User: The target is diamine acetyltransferase 1 from Pectinidae.

Target sequence: MTDYKIRPAVEDDVEEILRLIQEFTEYLHVKIPEQLETISERLRRDGFGEQKCFEYLVVEDTTAKTAEGKTVLLGFALYFYTYATLVGRIIYLEDLFLSEAYRGRGIGAKLFKTVAQIGTAHNCQKMQWVAHTWNKPSIEFYKKQGAVNMTEKEKWNIFQLTRPESEQLSKKQ

Starting minibinder sequence: MTLEELFELEREAVRELDEAIKNGDDERVEEVKKVLIEIYKAQAEILGLDPYEYLRKKFWLNFF

Structure prediction before any mutation:
């Protein structure tokens, strides 16, 4: 029985979000390719500045504080809005993370449903995300919510240009 | 080890993971997850991909 609250993030939450990301990188035994200060500055600019390009929801532990007396976070979701001419507004779920100790308790499902509720409240016509094929329990959960696996249905591929490749392309005659 | 051999190991590990989850065997789930992490790191190395980015989406939306 975990006492938690799902709420919009405030800028001061960035420190705890980064701690959760570090917890995850330690679990994977990998390194983040950038300095934490650089990531912090980018998140504050792009998520809490004048021209926001994403939103965070956080899962707050209502019973705990850090050693510095700040809010303890158990997880987060990152989402943003996209648009398609014949659809309208779309809410895109980019990240959804819970600390390992708090998985399997329905918190992730509630966080996911909260993003869906935000999308509905903002008149979004679709909610969209990706999940890796090995993650069958999550895919089964999504299907139970009525989600359609568009890779299976329509055979879309996902393409990407990195910035160096985009720059090379933009120089073509 | 070849990338093809690593994909075969991944398929086998995913099968083992699915069975462990169905059986409620939490210790086995964690053991197989650790094996998968190492398989993915080896795949990322061969593919020339950043291991954090390669791994994060495989585990990030795994909240069940």
């Amino acid at each position: 029985m975990t006492d938690y609250k799902i709420r919009p993030a405030v800028e001061d939450d960035v420190e705890e979000i980064l701690r959760l990301i570090q917890e995850f990188t330690e679990y994977l035994h990998v390194k983040i390719p950038e300095q934490l200060e650089t990531i912090s500055e980018r998140l504050r600019r792009d998520g809490f500045g004048e021209q926001k390009c994403f939103e965070y929801l956080v899962v707050e532990d209502t019973t705990a504080k850090t050693a510095e007396g700040k809010t303890v976070l158990l997880g987060f979701a990152l989402y943003f809005y996209t648009y398609a001419t014949l659809v309208g507004r779309i809410i895109y779920l980019e990240d959804l993370f819970l600390s390992e100790a708090y998985r399997g308790r329905g918190i992730g499902a509630k966080l996911f449903k909260t993003v869906a509720q935000i999308g509905t409240a903002h008149n979004c016509q679709k909610m969209q995300w990706v999940a890796h094929t090995w993650n069958k329990p999550s895919i089964e959960f999504y299907k139970k919510q009525g989600a359609v696996n568009m890779t299976e249905k329509e055979k879309w591929n996902i393409f990407q240009l990195t910035r160096p490749e985009s720059e090379q392309l933009s120089k073509k005659q | 080890m070849t990338l093809e051999e690593l994909f075969e190991l991944e398929r086998e590990a995913v099968r083992e993971l699915d069975e462990a989850i169905k059986n409620g065997d939490d210790e086995r789930v964690e053991e197989v997850k650790k094996v998968l992490i190492e398989i993915y790191k080896a795949q990322a190395e061969i593919l020339g991909l950043d291991p954090y980015e390669y791994l994060r989406k495989k585990f990030w939306l795994n909240f069940f």

All structures and binding effects here are computed, with none tested by experiment. What does the binder substitution Tyr52→Phe do?

Expert: It comes out ahead in the prediction and becomes the parent sequence. In helix 3, Tyr52 rests against the target's Thr25 and Val30. Phenylalanine keeps these and also reaches the target's Ile21, Phe24 and Pro33. Without its hydroxyl, the ring probably settles more easily into this largely nonpolar patch.

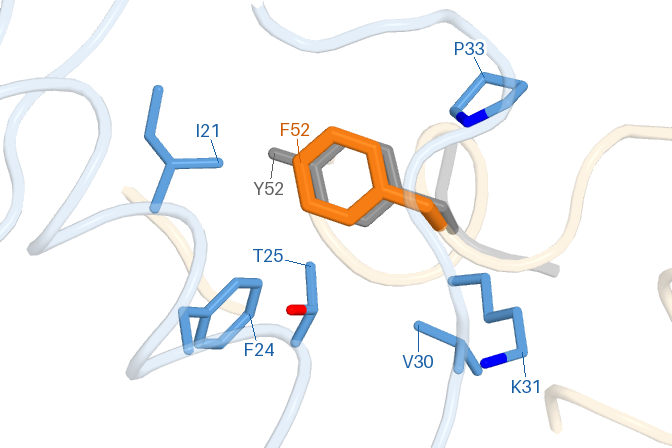
Tyr52→Phe, with the old side chain in gray, the new one in orange, and target residues including Ile21, Phe24 and Val30 in blue. Here and below, any dashes link polar atoms that lie close in one sampled model; a bond that most other predictions lack is treated as absent in the text.

User: What about Leu17→Pro together with Asn62→Arg?

Expert: The pair gives a large predicted loss, so the parent sequence stays. Leu17 in helix 1 touches the target's Trp134, and Asn62 in the C-terminal loop touches the target's Asn135, but the variant cannot be placed reliably. Proline may disrupt the helix and arginine may crowd the loop, though their effects cannot be separated.

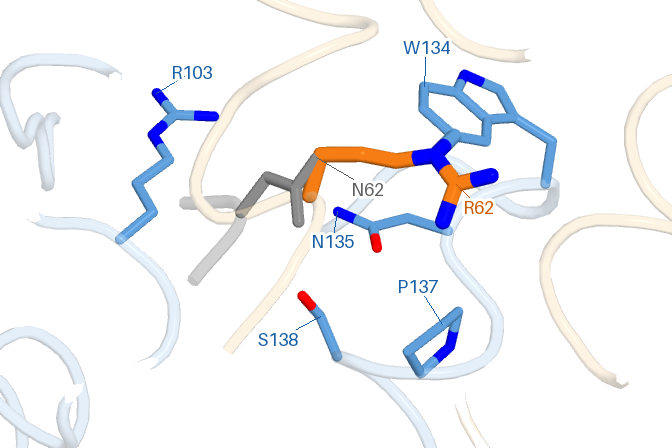
Asn62→Arg, shown with target residues Arg103, Trp134, Asn135 and Ser138.

User: How do Tyr40→Glu and Phe64→Gln fare?

Expert: Predicted affinity decreases, and neither is kept. In helix 2, position 40 trades packing against the target's Trp134 for a hydrogen bond to it. At the binder's tip, Gln64 retains the target's Pro137 and Ser138 and adds Phe141. Hydrogen bonds elsewhere to the target's Tyr27, Trp134 and Ser138 disappear. Removing either aromatic ring could be responsible.

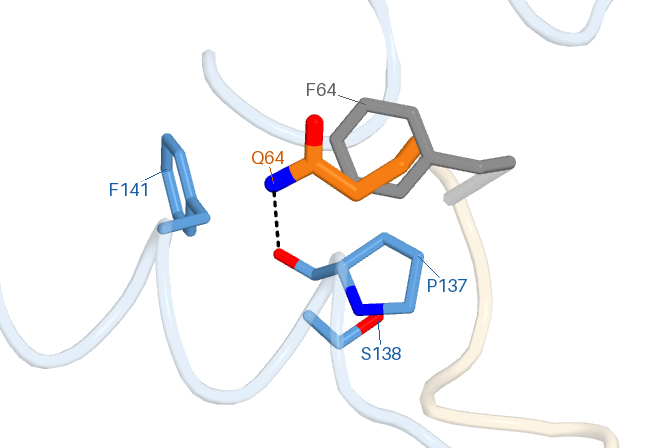
Phe64→Gln beside target residues Pro137, Ser138 and Phe141.

User: And Arg56→Lys, in helix 3?

Expert: The predicted effect is negative, so arginine stays. Arg56 forms salt bridges with Glu94 and Asp95 on a target strand, whereas lysine only grazes the target's Phe24 and Asp95. Positive charge alone seems insufficient; arginine's longer reach and broad guanidinium group probably matter.

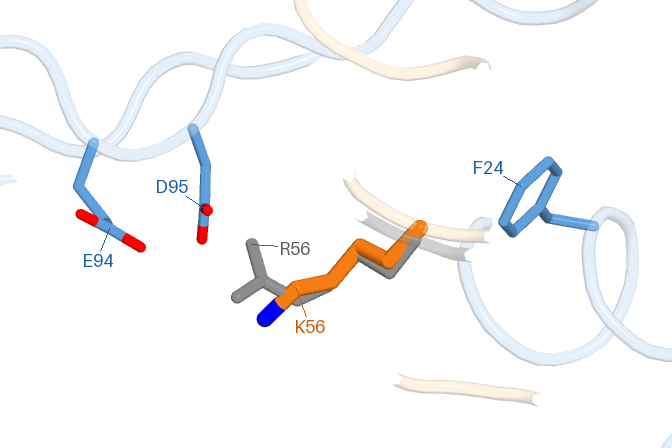
Arg56→Lys with target residues Phe24, Glu94 and Asp95.

User: What happens with Leu17→Phe?

Expert: This is a predicted gain, and it joins the parent sequence. Leucine meets only the target's Trp134, while phenylalanine extends to Asn135 and Pro137, suggesting that a broad ring covers this stretch better. The binder's Leu36 also comes against Trp134, although its Arg56 loses the salt bridge to the target's Glu94.

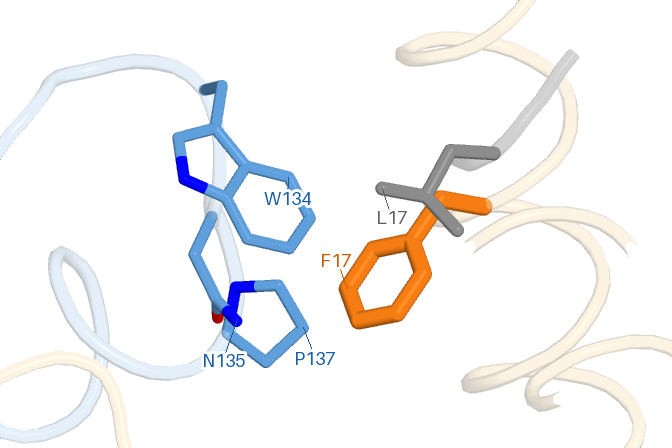
Leu17→Phe with target residues Trp134, Asn135 and Pro137.

User: The next round combines Tyr40→Trp and Phe63→Leu. What is the result?

Expert: Predicted affinity increases greatly, and both are carried forward. Trp40 lies against the target's Trp134, as tyrosine does, but offers a larger ring. In the loop, Leu63 keeps the target's Gly108 and Phe141 and a backbone hydrogen bond to Ser138, giving up Leu96, Ala109 and Tyr142. Better aromatic packing or an easier fit for the loop could explain the gain, but neither substitution can be credited alone.

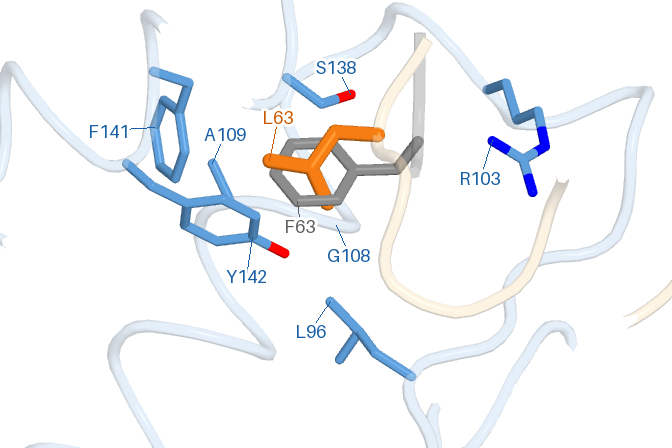
Phe63→Leu among target residues including Leu96, Gly108, Ser138 and Phe141.

User: What does Asn62→Tyr do?

Expert: It comes out far behind in the prediction and is dropped. Asn62 hydrogen-bonds to the backbone of the target's His132 and sits against Asn135 and Ser138. Tyrosine loses the His132 and Ser138 contacts, leaning on the target's Arg103, Trp134 and Asn135. The site appears to suit a compact polar side chain that can pair with exposed backbone.

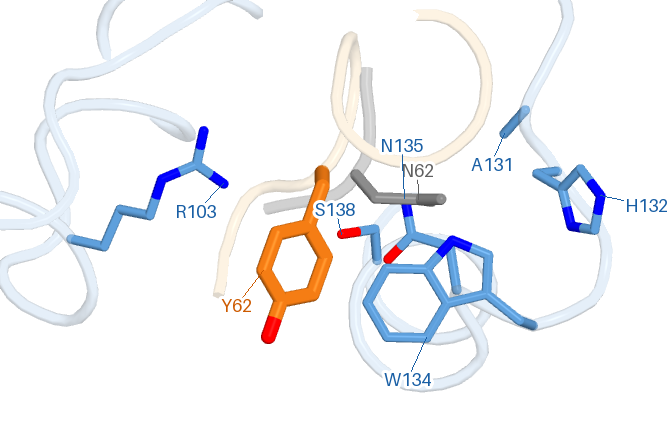
Asn62→Tyr with target residues including Arg103, His132, Trp134 and Asn135.

User: How about Glu30→Asp, in helix 2?

Expert: Predicted affinity is essentially unchanged, and the parent sequence keeps glutamate. Glu30 touches and hydrogen-bonds to the target's Tyr27, but also lies near the target's negatively charged Glu100. The shorter aspartate makes no lasting contact. Losing an attraction and a repulsion together may roughly cancel out.

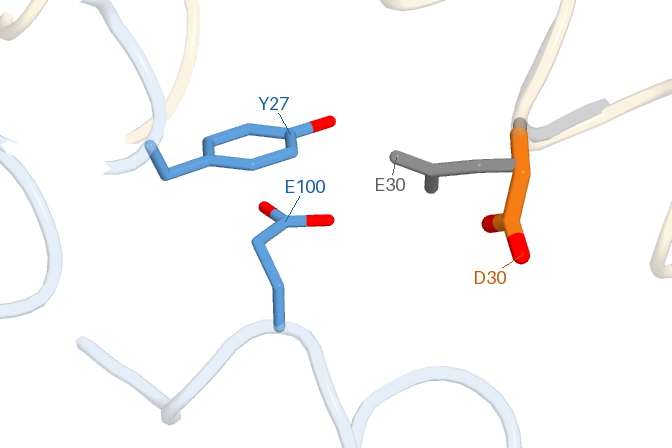
Glu30→Asp with target residues Tyr27 and Glu100.

User: And Phe59→Leu, in helix 3?

Expert: It is predicted to destabilize the complex, so Phe59 remains. The ring spans the target's Phe24, Tyr27, Leu28 and Glu100, while leucine reaches only Phe24 and Leu28. Leucine is still hydrophobic, but probably too small to fill this space.

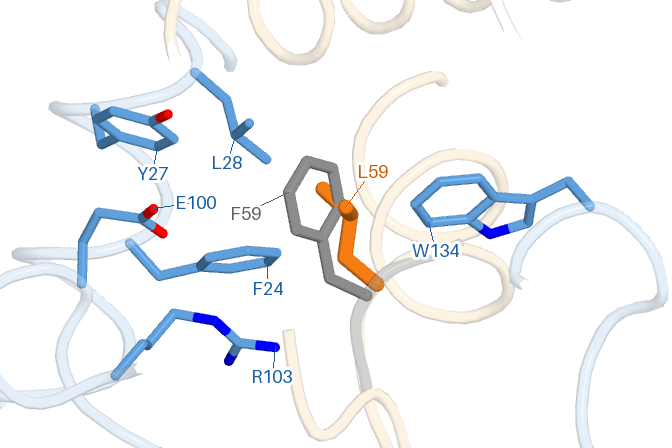
Phe59→Leu among target residues including Phe24, Tyr27, Leu28 and Glu100.

User: What follows from Leu61→Phe, in the loop?

Expert: A large predicted loss follows, and the substitution is not kept. Leu61 nestles against Leu93, Asp95, Leu96 and Trp129 on the target's strands, with its backbone hydrogen-bonded to the target's Leu96 and Tyr142. Phenylalanine keeps all of these and adds the target's Glu94 and Ala131. The contacts do not explain the loss, though the ring may be too bulky here.

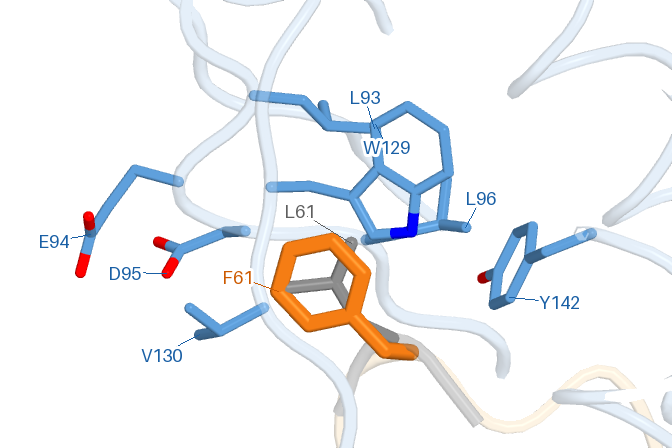
Leu61→Phe with target residues including Leu93, Glu94, Leu96 and Trp129.

User: What about Leu61→Asn?

Expert: It comes out about level in the prediction, so leucine stays. Asparagine preserves the main-chain hydrogen bonds and replaces leucine's packing with hydrogen bonds to the backbone of the target's Glu94, Leu96 and Val130, plus a contact with Ala131. The side chains are similar in shape, which suggests that fit matters more here than hydrophobicity.

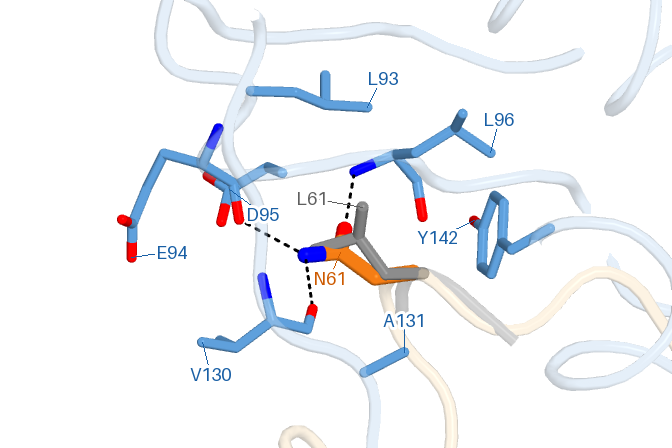
Leu61→Asn with target residues including Glu94, Leu96, Val130 and Ala131.

User: How does Asp18→Ile, in helix 1, compare?

Expert: Predicted affinity decreases sharply, and Asp18 is retained. Both side chains touch the target's Lys136, but only aspartate forms a salt bridge with it. With no other contacts changing, the missing charge pair is the likely cause.

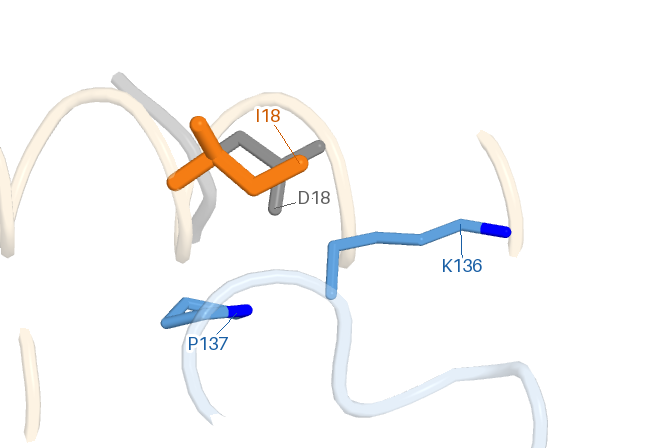
Asp18→Ile beside target residues Lys136 and Pro137.

User: What does Leu63→Lys do?

Expert: The predicted effect is strongly negative, leaving the parent sequence as it is. Lysine holds on to the target's Phe141 and Ser138 but loses Gly108. Elsewhere, salt bridges to the target's Glu94 form while polar links to its Tyr27 and Glu100 break. Placing a charge where leucine or phenylalanine can pack is probably costly.

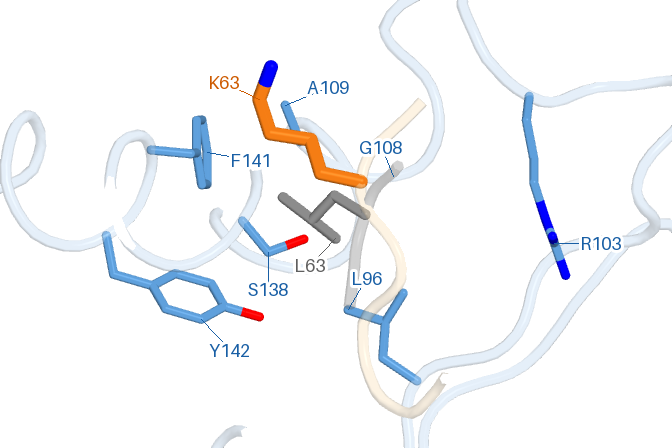
Leu63→Lys among target residues including Gly108, Ser138 and Phe141.

User: And Phe17→Leu?

Expert: This reversal comes out far behind in the prediction, so Phe17 stays. Leucine keeps the target's Trp134 but no longer reaches Asn135 or Pro137, and the binder's Leu36 also leaves Trp134. This mirrors the earlier round and suggests that the ring remains valuable alongside the binder's Trp40 and Leu63.

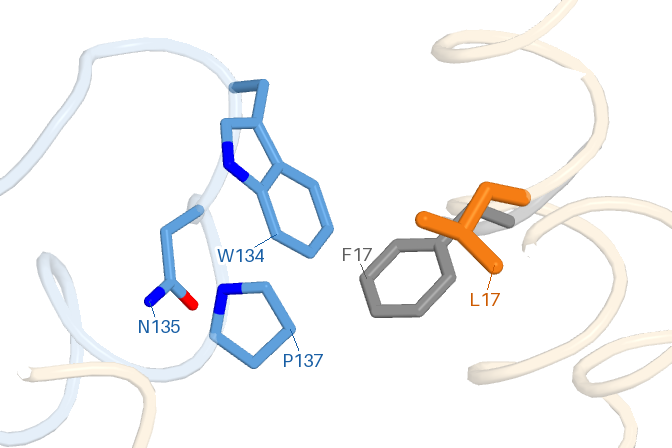
Phe17→Leu with target residues Trp134, Asn135 and Pro137.

User: What happens with Leu55→Glu and Leu61→Ile together?

Expert: They are predicted to destabilize the complex severely, and neither is kept. In the parent sequence, Leu55 in helix 3 touches the target's Leu28 and Leu61 lies against the target's strands. The variant has no dependable modeled position, so its contacts are unknown. A charge facing a nonpolar patch, or isoleucine's branching close to the backbone, could each contribute.

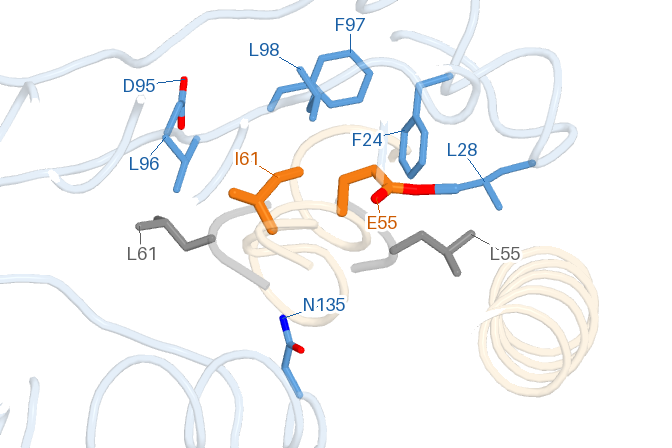
Leu55→Glu and Leu61→Ile, with target residues including Phe24, Leu28, Asp95 and Leu96.

User: How about Leu55→Tyr with Phe59→His?

Expert: The result is a large predicted loss, and the parent sequence stands. Leu55 and Phe59 both meet the target's Leu28, with Phe59 also covering Phe24, Tyr27 and Glu100. How the variant sits on the target is uncertain. Bulkier tyrosine and more polar histidine may suit this mostly hydrophobic surface poorly, but the round isolates neither.

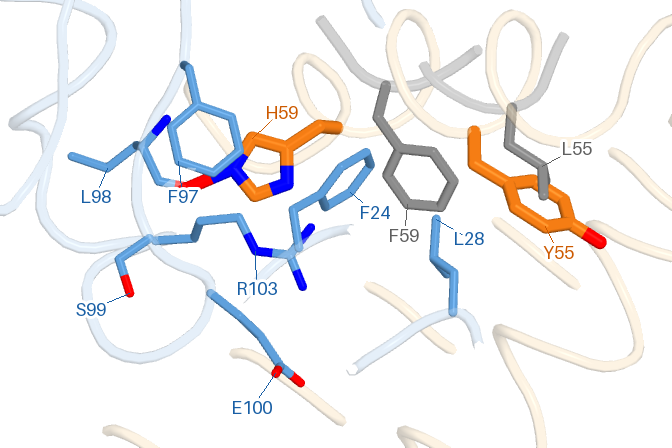
Leu55→Tyr and Phe59→His, with target residues including Phe24, Leu28 and Glu100.

User: Which sequence is best overall?

Expert: The one carrying Leu17→Phe, Tyr40→Trp, Tyr52→Phe and Phe63→Leu. It comes out far ahead of the starting sequence in the prediction, with a confidently modeled interface.

Its sequence: MTLEELFELEREAVREFDEAIKNGDDERVEEVKKVLIEIWKAQAEILGLDPFEYLRKKFWLNLF

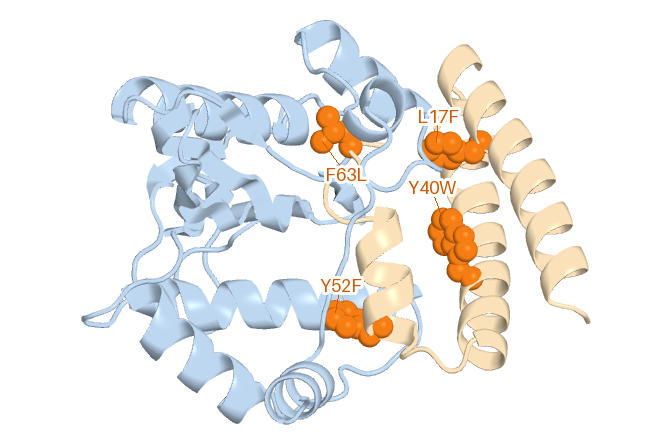
The whole final complex, with the target in pale blue, the binder in pale orange and side chains that differ from the start as orange spheres.

User: What does this target want from a binder?

Expert: The predictions favor aromatic cover in two regions. Around the target's Phe24, Leu28 and Val30, they favor the binder's Phe52 and Phe59, accompanied by nonpolar Leu55. Around the target's Trp134, they favor Phe17 and probably a large ring at binder position 40, although Trp40 appears only together with Leu63.

They also favor specific polar partners: the binder's Asp18 for the target's Lys136, Arg56 for the target's Asp95, and compact Asn62 for the backbone of the target's His132. In the binder's loop, position 61 suits a medium-sized side chain, either leucine or asparagine, and position 63 a nonpolar one. Binder position 30 tolerates either acidic residue.

In the binder, the predictions argue against aromatic bulk at 61 or 62, lysine at 56 or 63, replacing the rings at 17 or 59 with leucine, and removing the charge at 18. Proline at 17 and glutamate or tyrosine at 55 also look risky, though that evidence comes only from paired substitutions.